# Changes to a nanobody against a Streptomyces GIY-YIG nuclease family protein

The target was a GIY-YIG nuclease family protein from Streptomyces.

Target sequence: MKTAGPNPELPRIAVGVATNVYAIAAIGTSMVKIGASSNPAGRVTAFQIGCPLELRLLGNWWGGSLVENYLHHAFATKRVRGEWFDFKDEDPLPLIEATVEKAVRYIARQPPKMIRC

Starting nanobody binder, numbered sequentially along the chain: QVQLQESGGGLVQPGGSLRLSCAASGRTFSVYTMGWFRQAPGKGREFVASINWNGSSTDYTDSVKGRFTISRDNAKNTMYLQMNNLKPEDTATYYCARSLRADLRDYPGRGIHWGQGTQVTVSS

Backbone model:
Amino acid sequence: MKTAGPNPELPRIAVGVATNVYAIAAIGTSMVKIGASSNPAGRVTAFQIGCPLELRLLGNWWGGSLVENYLHHAFATKRVRGEWFDFKDEDPLPLIEATVEKAVRYIARQPPKMIRC
Amino acid sequence: QVQLQESGGGLVQPGGSLRLSCAASGRTFSVYTMGWFRQAPGKGREFVASINWNGSSTDYTDSVKGRFTISRDNAKNTMYLQMNNLKPEDTATYYCARSLRADLRDYPGRGIHWGQGTQVTVSS
Repeated sequence: MKTAGPNPELPRIAVGVATNVYAIAAIGTSMVKIGASSNPAGRVTAFQIGCPLELRLLGNWWGGSLVENYLHHAFATKRVRGEWFDFKDEDPLPLIEATVEKAVRYIARQPPKMIRC
Repeated sequence: QVQLQESGGGLVQPGGSLRLSCAASGRTFSVYTMGWFRQAPGKGREFVASINWNGSSTDYTDSVKGRFTISRDNAKNTMYLQMNNLKPEDTATYYCARSLRADLRDYPGRGIHWGQGTQVTVSS
């Protein structure tokens, strides 16, 4: 099954140019790219051109750079390079899903001027 | 939330056959390496078989080669273990497992989301 769209059960909080946070798995490794885009499928296609490993969209959620930044902070100790994170002996999908939920709830509680595009 | 649900276990006589199924919930079954582990009473979990994301590569522990066949159906989000010529030493709780890593044999219990297990008992 493919994860082509955002999880509709989470609150929608995105503002600005990027509407989605995505996770891309490098198949056969524990490496996951976490980024933001209005077109996650297009990002997979673009990254695939320069990558010899099969890349597949692991997940896609509503949220912009604020959610992305929250995830990058939450997983900082797993960072390898840029937006790539090594989840080693953990299953990244449930961990990312739970962290997105926390990020969305945290951002929704902030005053409006803290959410910037 | 990912859930793995095993089924198809039971009591069978030596020489018999069982087919285990592992149904996965969630949207990304086809990105994972899938596998079967087993645990006999008083022992640790041991690797049984694995199958890569698209089914093109399989791996088996030596004691089950030629008797067990792992397969997957990505359209149904399901993995299978066909177990033939069962022996008393195959008695165990069998666990479905998933991981993004290809090397399940070398990393038992690591990076793995587990099911609840299904009991297989081979006894006369």

However plausible, the structures and binding effects described here were computed, and none was measured.

## Tyr32→Arg + Arg110→Trp

In the starting binder, Tyr32 in CDR1 hydrogen-bonded to target Asp91, and Arg110 in CDR3 formed a salt bridge with target Asp89. Replacing both was expected to hurt binding greatly. No reliable complex was predicted. Losing either the ring at 32 or the charge at 110 could have been responsible.

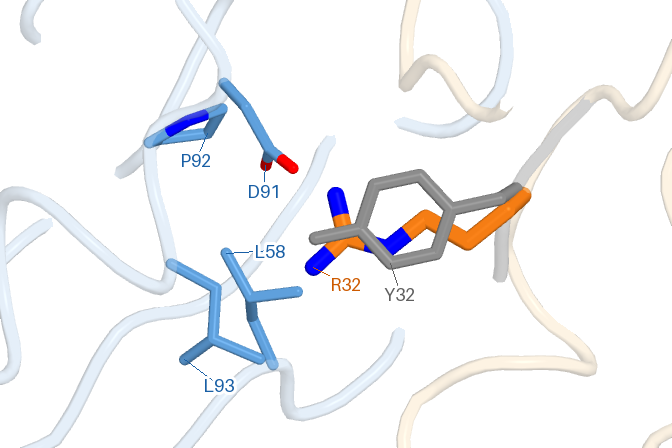
Tyr32→Arg overlaid on the earlier pose, with the old side chain gray, the new one orange, and target Leu58, Asp91, Pro92 and Leu93 blue. Only one of the repeated predictions is pictured each time, with dashes for its possible hydrogen bonds; the text goes by what most predictions agree on, which may be fewer bonds.

## Phe29→Ser + Arg110→Ala

Binder Phe29 in CDR1 had no consistent target contact, whereas Arg110 lay against target Asp89. This pair was expected to hurt, and the binder's placement became uncertain. Alanine cannot pair with a carboxylate, but removing Phe29 might also have loosened CDR1 from within.

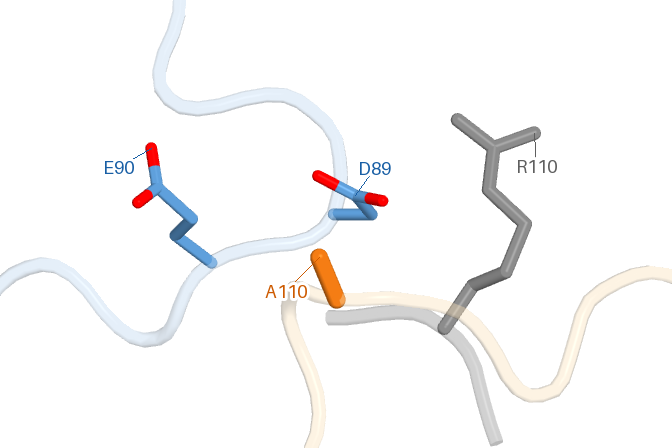
Arg110→Ala overlaid on the earlier pose, beside target Asp89 and Glu90.

## Arg98→Glu + Gly111→Ser

Within CDR3, Arg98 formed a salt bridge with target Asp91, and Gly111 shared a backbone hydrogen bond with target Asp89. The variant was expected to hurt severely. It could not be positioned reliably, plausibly because glutamate would repel Asp91, although serine might also have altered the loop's backbone.

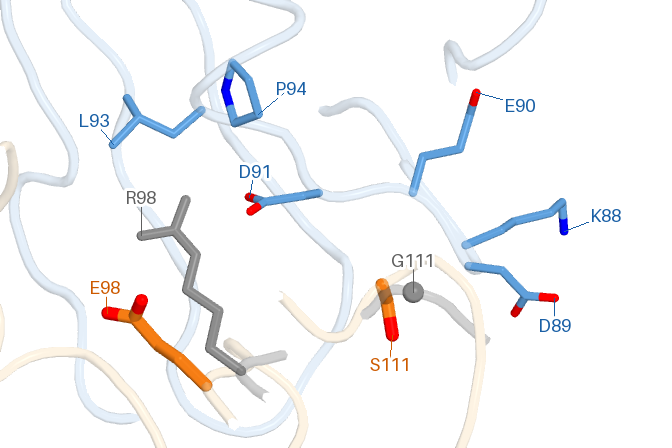
Arg98→Glu + Gly111→Ser near target Asp89, Glu90 and Asp91.

## Gly26→Pro + Tyr32→Ile

In CDR1, Gly26 made no lasting target contact, while Tyr32 bonded to target Asp91. Changing them was expected to hurt. With no dependable complex, the cause remained open: proline restricts the backbone, and branched isoleucine may substitute poorly for a flat ring.

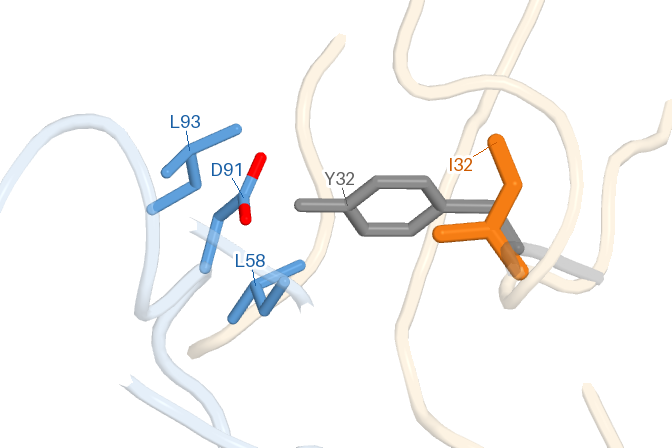
Tyr32→Ile overlaid on the earlier pose, near target Leu58, Asp91 and Leu93.

## Leu100→Ile + Arg110→Tyr

Leu100 in CDR3 rested on target Pro92 and bonded backbone to backbone with target Gly28; binder Arg110 paired with target Asp89. These changes were expected to hurt badly, and no clear binding arrangement emerged. Branching closer to the backbone at 100, or losing the charge at 110, may have spoiled the fit.

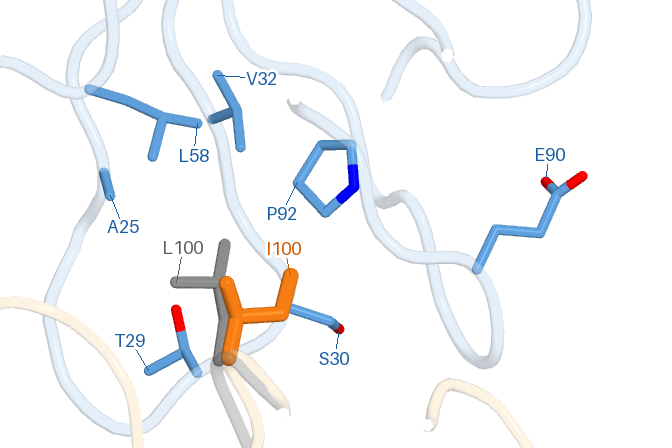
Leu100→Ile overlaid on the earlier pose, among target Ala25, Ser30, Val32 and Pro92.

## Tyr32→Phe + Pro108→Thr + Ile112→Tyr

Binder Tyr32 hydrogen-bonded to target Asp91. In CDR3, Pro108 had no stable target contact, and Ile112 only grazed target Asp89. Together the changes were expected to help, and this variant replaced the starting design as the running best.

Phe32 now lay against target Leu58, Thr108 hydrogen-bonded to target Asp89 through backbone and side chain, and Tyr112 rested on target Asp91. Binder Arg110 lost its salt bridge to Asp89, and binder Gly111 its backbone bond. The new hydrophobic and polar contacts apparently outweighed these losses, though no single change could be credited.

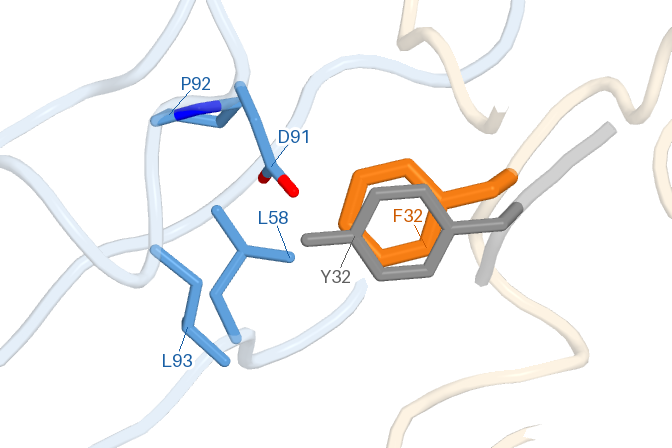
Tyr32→Phe beside target Leu58, Asp91, Pro92 and Leu93.

## Phe32→Tyr + Arg98→Ala + Tyr107→Phe

In the new running best, Phe32 touched target Leu58, Arg98 paired with target Asp91, and Tyr107 in CDR3 hydrogen-bonded to the backbone of target Asp89. This combination was expected to hurt greatly and gave no trustworthy complex. Removing the Arg98 salt bridge was a likely cause, consistent with the earlier glutamate variant, though neither isolated it.

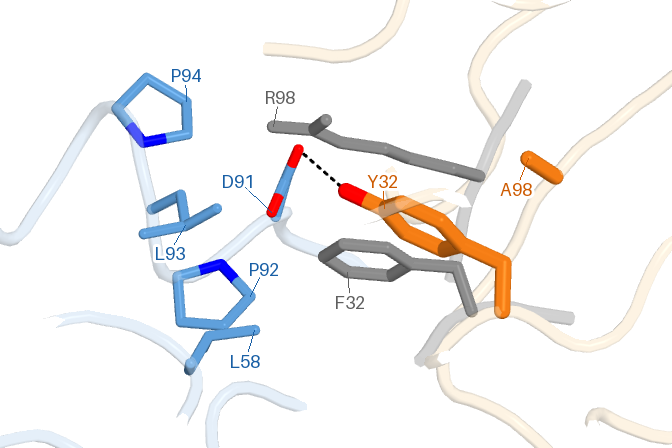
Phe32→Tyr + Arg98→Ala near target Leu58, Asp91 and Pro92.

## Leu100→Phe + Tyr107→Phe

Binder Leu100 nestled against target Ala25, Ser30 and Pro92, while binder Tyr107 touched and bonded to target Asp89. Relative to the running best, the pair was expected to hurt.

Phe100 additionally reached target Val32 but lost a backbone bond to target Thr29. The binder shifted, Phe107 made no steady contact, and binder Thr108 lost its bonds to Asp89. The larger ring at 100 may have gained packing at the cost of displacing CDR3.

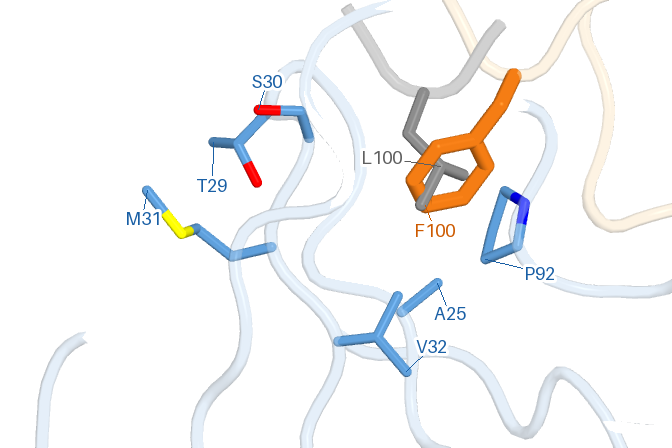
Leu100→Phe among target Ala25, Thr29, Ser30, Val32 and Pro92.

## Thr28→Ile + Phe32→Gly

Both Thr28 and Phe32 in CDR1 leaned on target Leu58. Their replacement was expected to hurt severely, leaving the binding geometry unresolved. Glycine would remove the ring covering Leu58 and make the loop more flexible, a plausible cause, although Ile28 may have contributed.

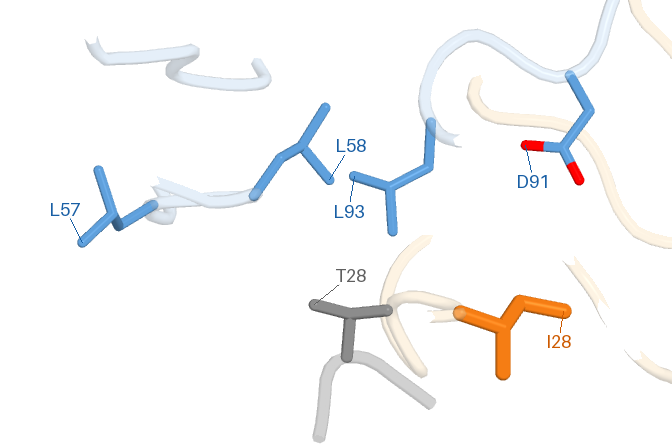
Thr28→Ile overlaid on the earlier pose, near target Leu58 and Leu93.

## Phe32→Leu + Ser99→Asp

Binder Phe32 contacted target Leu58, whereas Ser99 in CDR3 had no regular target partner. This variant was expected to hurt greatly and had no reliable placement. Leucine may not reproduce the ring's packing, and aspartate would bring negative charge toward an already acidic surface.

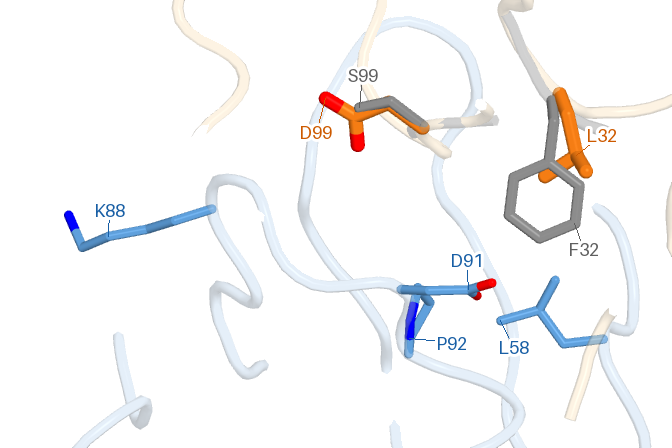
Phe32→Leu + Ser99→Asp overlaid on the earlier pose, near target Leu58, Lys88 and Asp91.

## Leu100→Ile + Arg101→Tyr

Binder Leu100 sat against target Ala25, Ser30 and Pro92, and its neighbor Arg101 formed a salt bridge with target Asp89. Changing both was expected to hurt badly. No convincing complex formed in the prediction, perhaps because isoleucine fitted poorly or because tyrosine could not replace the charge pairing.

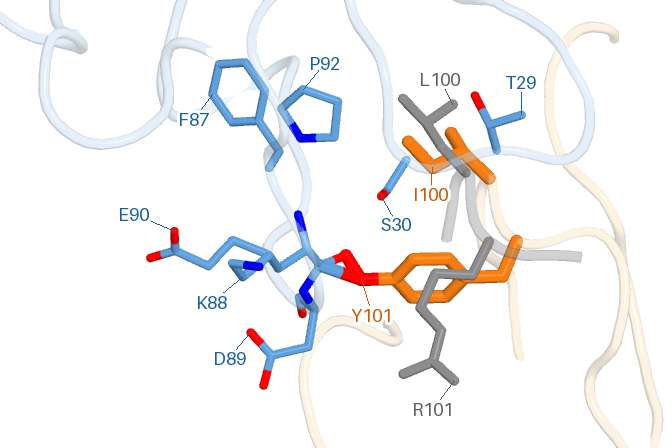
Leu100→Ile + Arg101→Tyr near target Ser30, Asp89 and Pro92.

## Ser30→Gly + Thr108→Leu + Tyr112→Glu

On the binder, Ser30 in CDR1 brushed target Arg56, Thr108 bonded to target Asp89, and Tyr112 lay on target Asp91. The combination was expected to hurt severely, and its contacts were uncertain. Leucine lacks threonine's hydroxyl, and glutamate would face another carboxylate, so either could have disrupted recognition of the target's acidic loop.

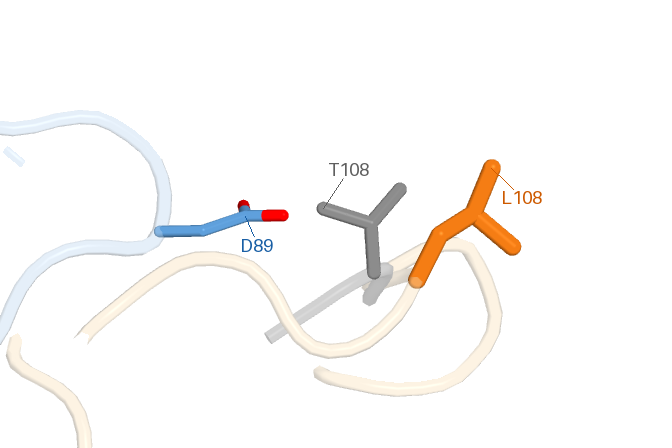
Thr108→Leu overlaid on the earlier pose, beside target Asp89.

## Ser30→Gly + Val31→Leu

In CDR1, Ser30 lightly touched target Arg56, and Val31 pressed against target Ile27. These changes were expected to hurt greatly. No dependable structure was available to explain why, though a longer side chain at 31 or a looser backbone at 30 might have disturbed the fit.

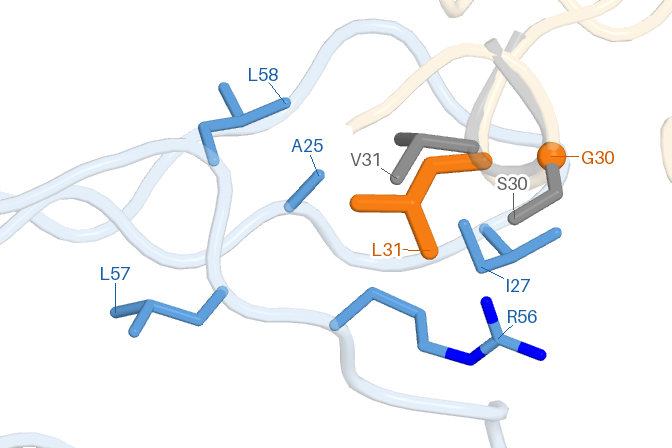
Ser30→Gly + Val31→Leu overlaid on the earlier pose, near target Ile27, Arg56 and Leu58.

## Leu100→Phe + Arg110→Ala

Binder Leu100 contacted target Ala25, Ser30 and Pro92, while binder Arg110 now only skimmed target Asp89 and Glu90. The pair was expected to hurt badly and could not be placed with confidence. Extra bulk at 100 was again a suspect, and Arg110 may have offered useful electrostatic attraction even without a salt bridge.

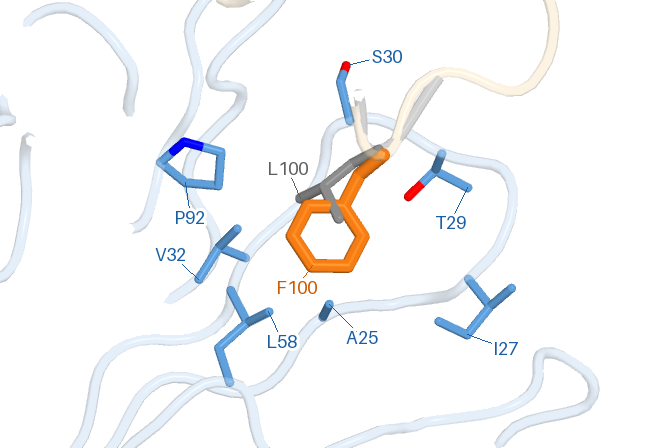
Leu100→Phe overlaid on the earlier pose, among target Ala25, Ser30, Val32 and Pro92.

## Tyr107→Phe + Tyr112→Ala

The binder's Tyr107 bonded to the backbone of target Asp89, and its Tyr112 rested on target Asp91. Replacing both tyrosines was expected to hurt severely, with no clear interface remaining. Losing the ring at 112 seemed the larger disturbance, since position 107 lost only a hydroxyl.

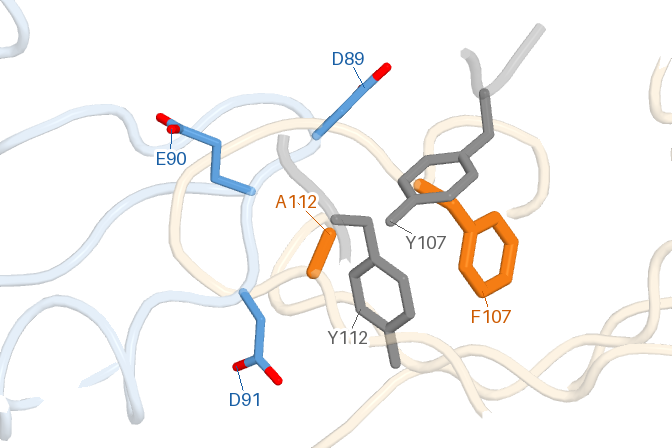
Tyr107→Phe + Tyr112→Ala overlaid on the earlier pose, beside target Asp89, Glu90 and Asp91.

## Ala102→Ser + Tyr107→Phe

Ala102 in CDR3 touched target Gly28 and shared a backbone hydrogen bond with it; binder Tyr107 bonded to target Asp89. This variant was expected to help and became the running best.

Ser102 only grazed Gly28, while Phe107 stayed against Asp89 without the hydrogen bond. The contacts did not explain the gain. The result did suggest that the hydroxyl at 107 was dispensable, and that earlier variants containing Phe107 had suffered mainly from their other changes.

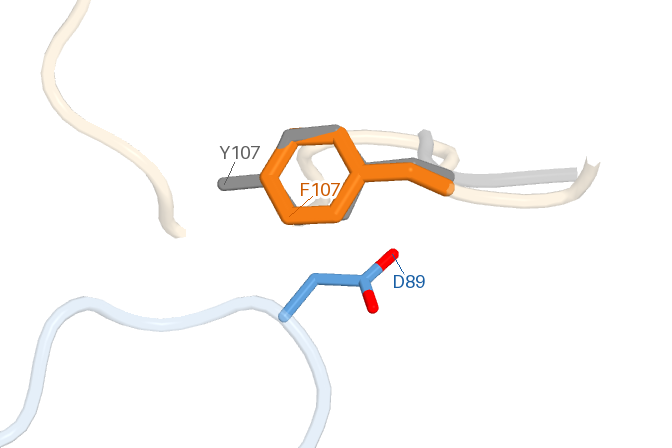
Tyr107→Phe beside target Asp89.

## Arg27→Ser + Asp103→Thr

Neither Arg27 in CDR1 nor Asp103 in CDR3 consistently touched the target in the running best. Changing them was expected to help, and both changes were carried forward. Ser27 just brushed target Met1, and Thr103 made no lasting contact, so the interface offered no evident explanation.

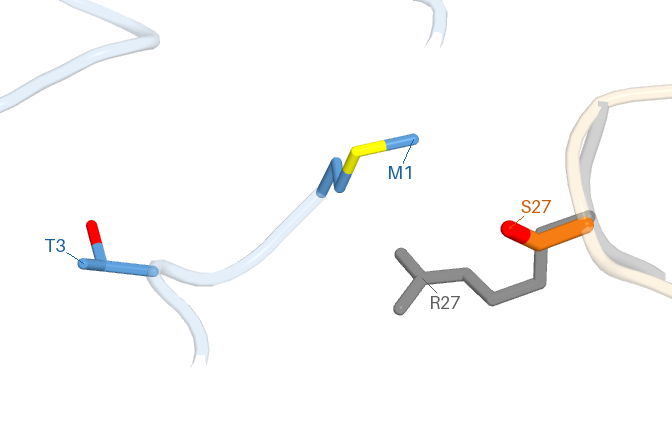
Arg27→Ser near target Met1 and Thr3.

## Leu100→Phe + Thr108→Arg

Binder Leu100 lay against target Ala25 and Pro92 and bonded to the backbone of target Gly28, while binder Thr108 hydrogen-bonded to target Asp89. The variant was expected to hurt greatly, so the running best was kept.

Phe100 added contacts with target Ser30 and Val32 but lost the backbone bond, and Arg108 found no steady partner. Binder Phe107 and Gly109 lost their contacts with target Asp89, as did binder Tyr112 with target Asp91. Extra hydrophobic contact apparently could not compensate for a disrupted hold on the acidic loop.

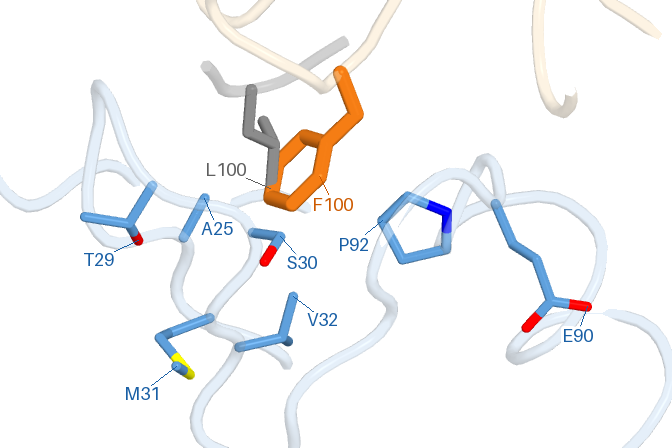
Leu100→Phe among target Ala25, Ser30, Val32 and Pro92.

## Arg27→Ser + Tyr32→Phe + Ala102→Ser + Asp103→Thr + Tyr107→Phe + Pro108→Thr + Ile112→Tyr

The best design overall carried these changes, which together were expected to help binding greatly relative to the start. Its interface was predicted with confidence.

Final sequence: QVQLQESGGGLVQPGGSLRLSCAASGSTFSVFTMGWFRQAPGKGREFVASINWNGSSTDYTDSVKGRFTISRDNAKNTMYLQMNNLKPEDTATYYCARSLRSTLRDFTGRGYHWGQGTQVTVSS

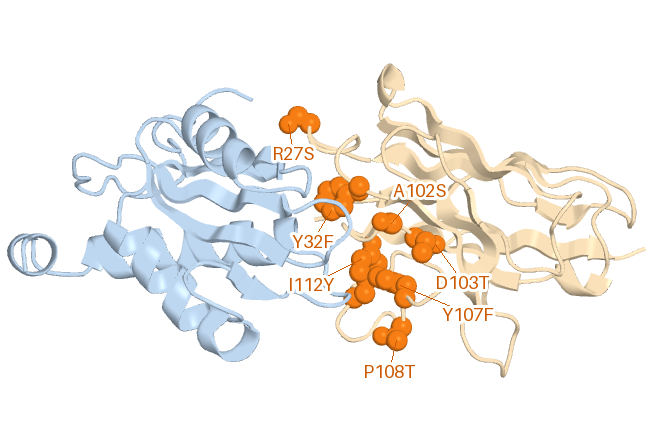
The whole final complex, with the target pale blue, the binder pale orange, and side chains that differ from the start as orange spheres.

The predictions favored a binder whose CDR3 surrounded the target's acidic loop. Arg98 and Arg101 supplied positive charges for target Asp91 and Asp89, respectively. Small, polar Thr108 and the backbone of Gly109 hydrogen-bonded to target Asp89, while the binder's rings at 107 and 112 lay against the two aspartates.

Nearby, the preference was for closely fitted, largely nonpolar packing: binder Leu100 against target Ala25 and Pro92, binder Thr28, Val31 and Phe32 around target Leu58, and binder Trp53 on target Ile27.

The predictions disfavored variants with acidic residues at binder positions 98, 99 or 112, without arginine at 98, 101 or 110, or without a ring at 32 or 112. They also disfavored those with isoleucine or phenylalanine at 100, or larger side chains at 28, 31 or 108 in the form of isoleucine, leucine or arginine. Because every variant combined changes, these preferences for individual positions remained inferences.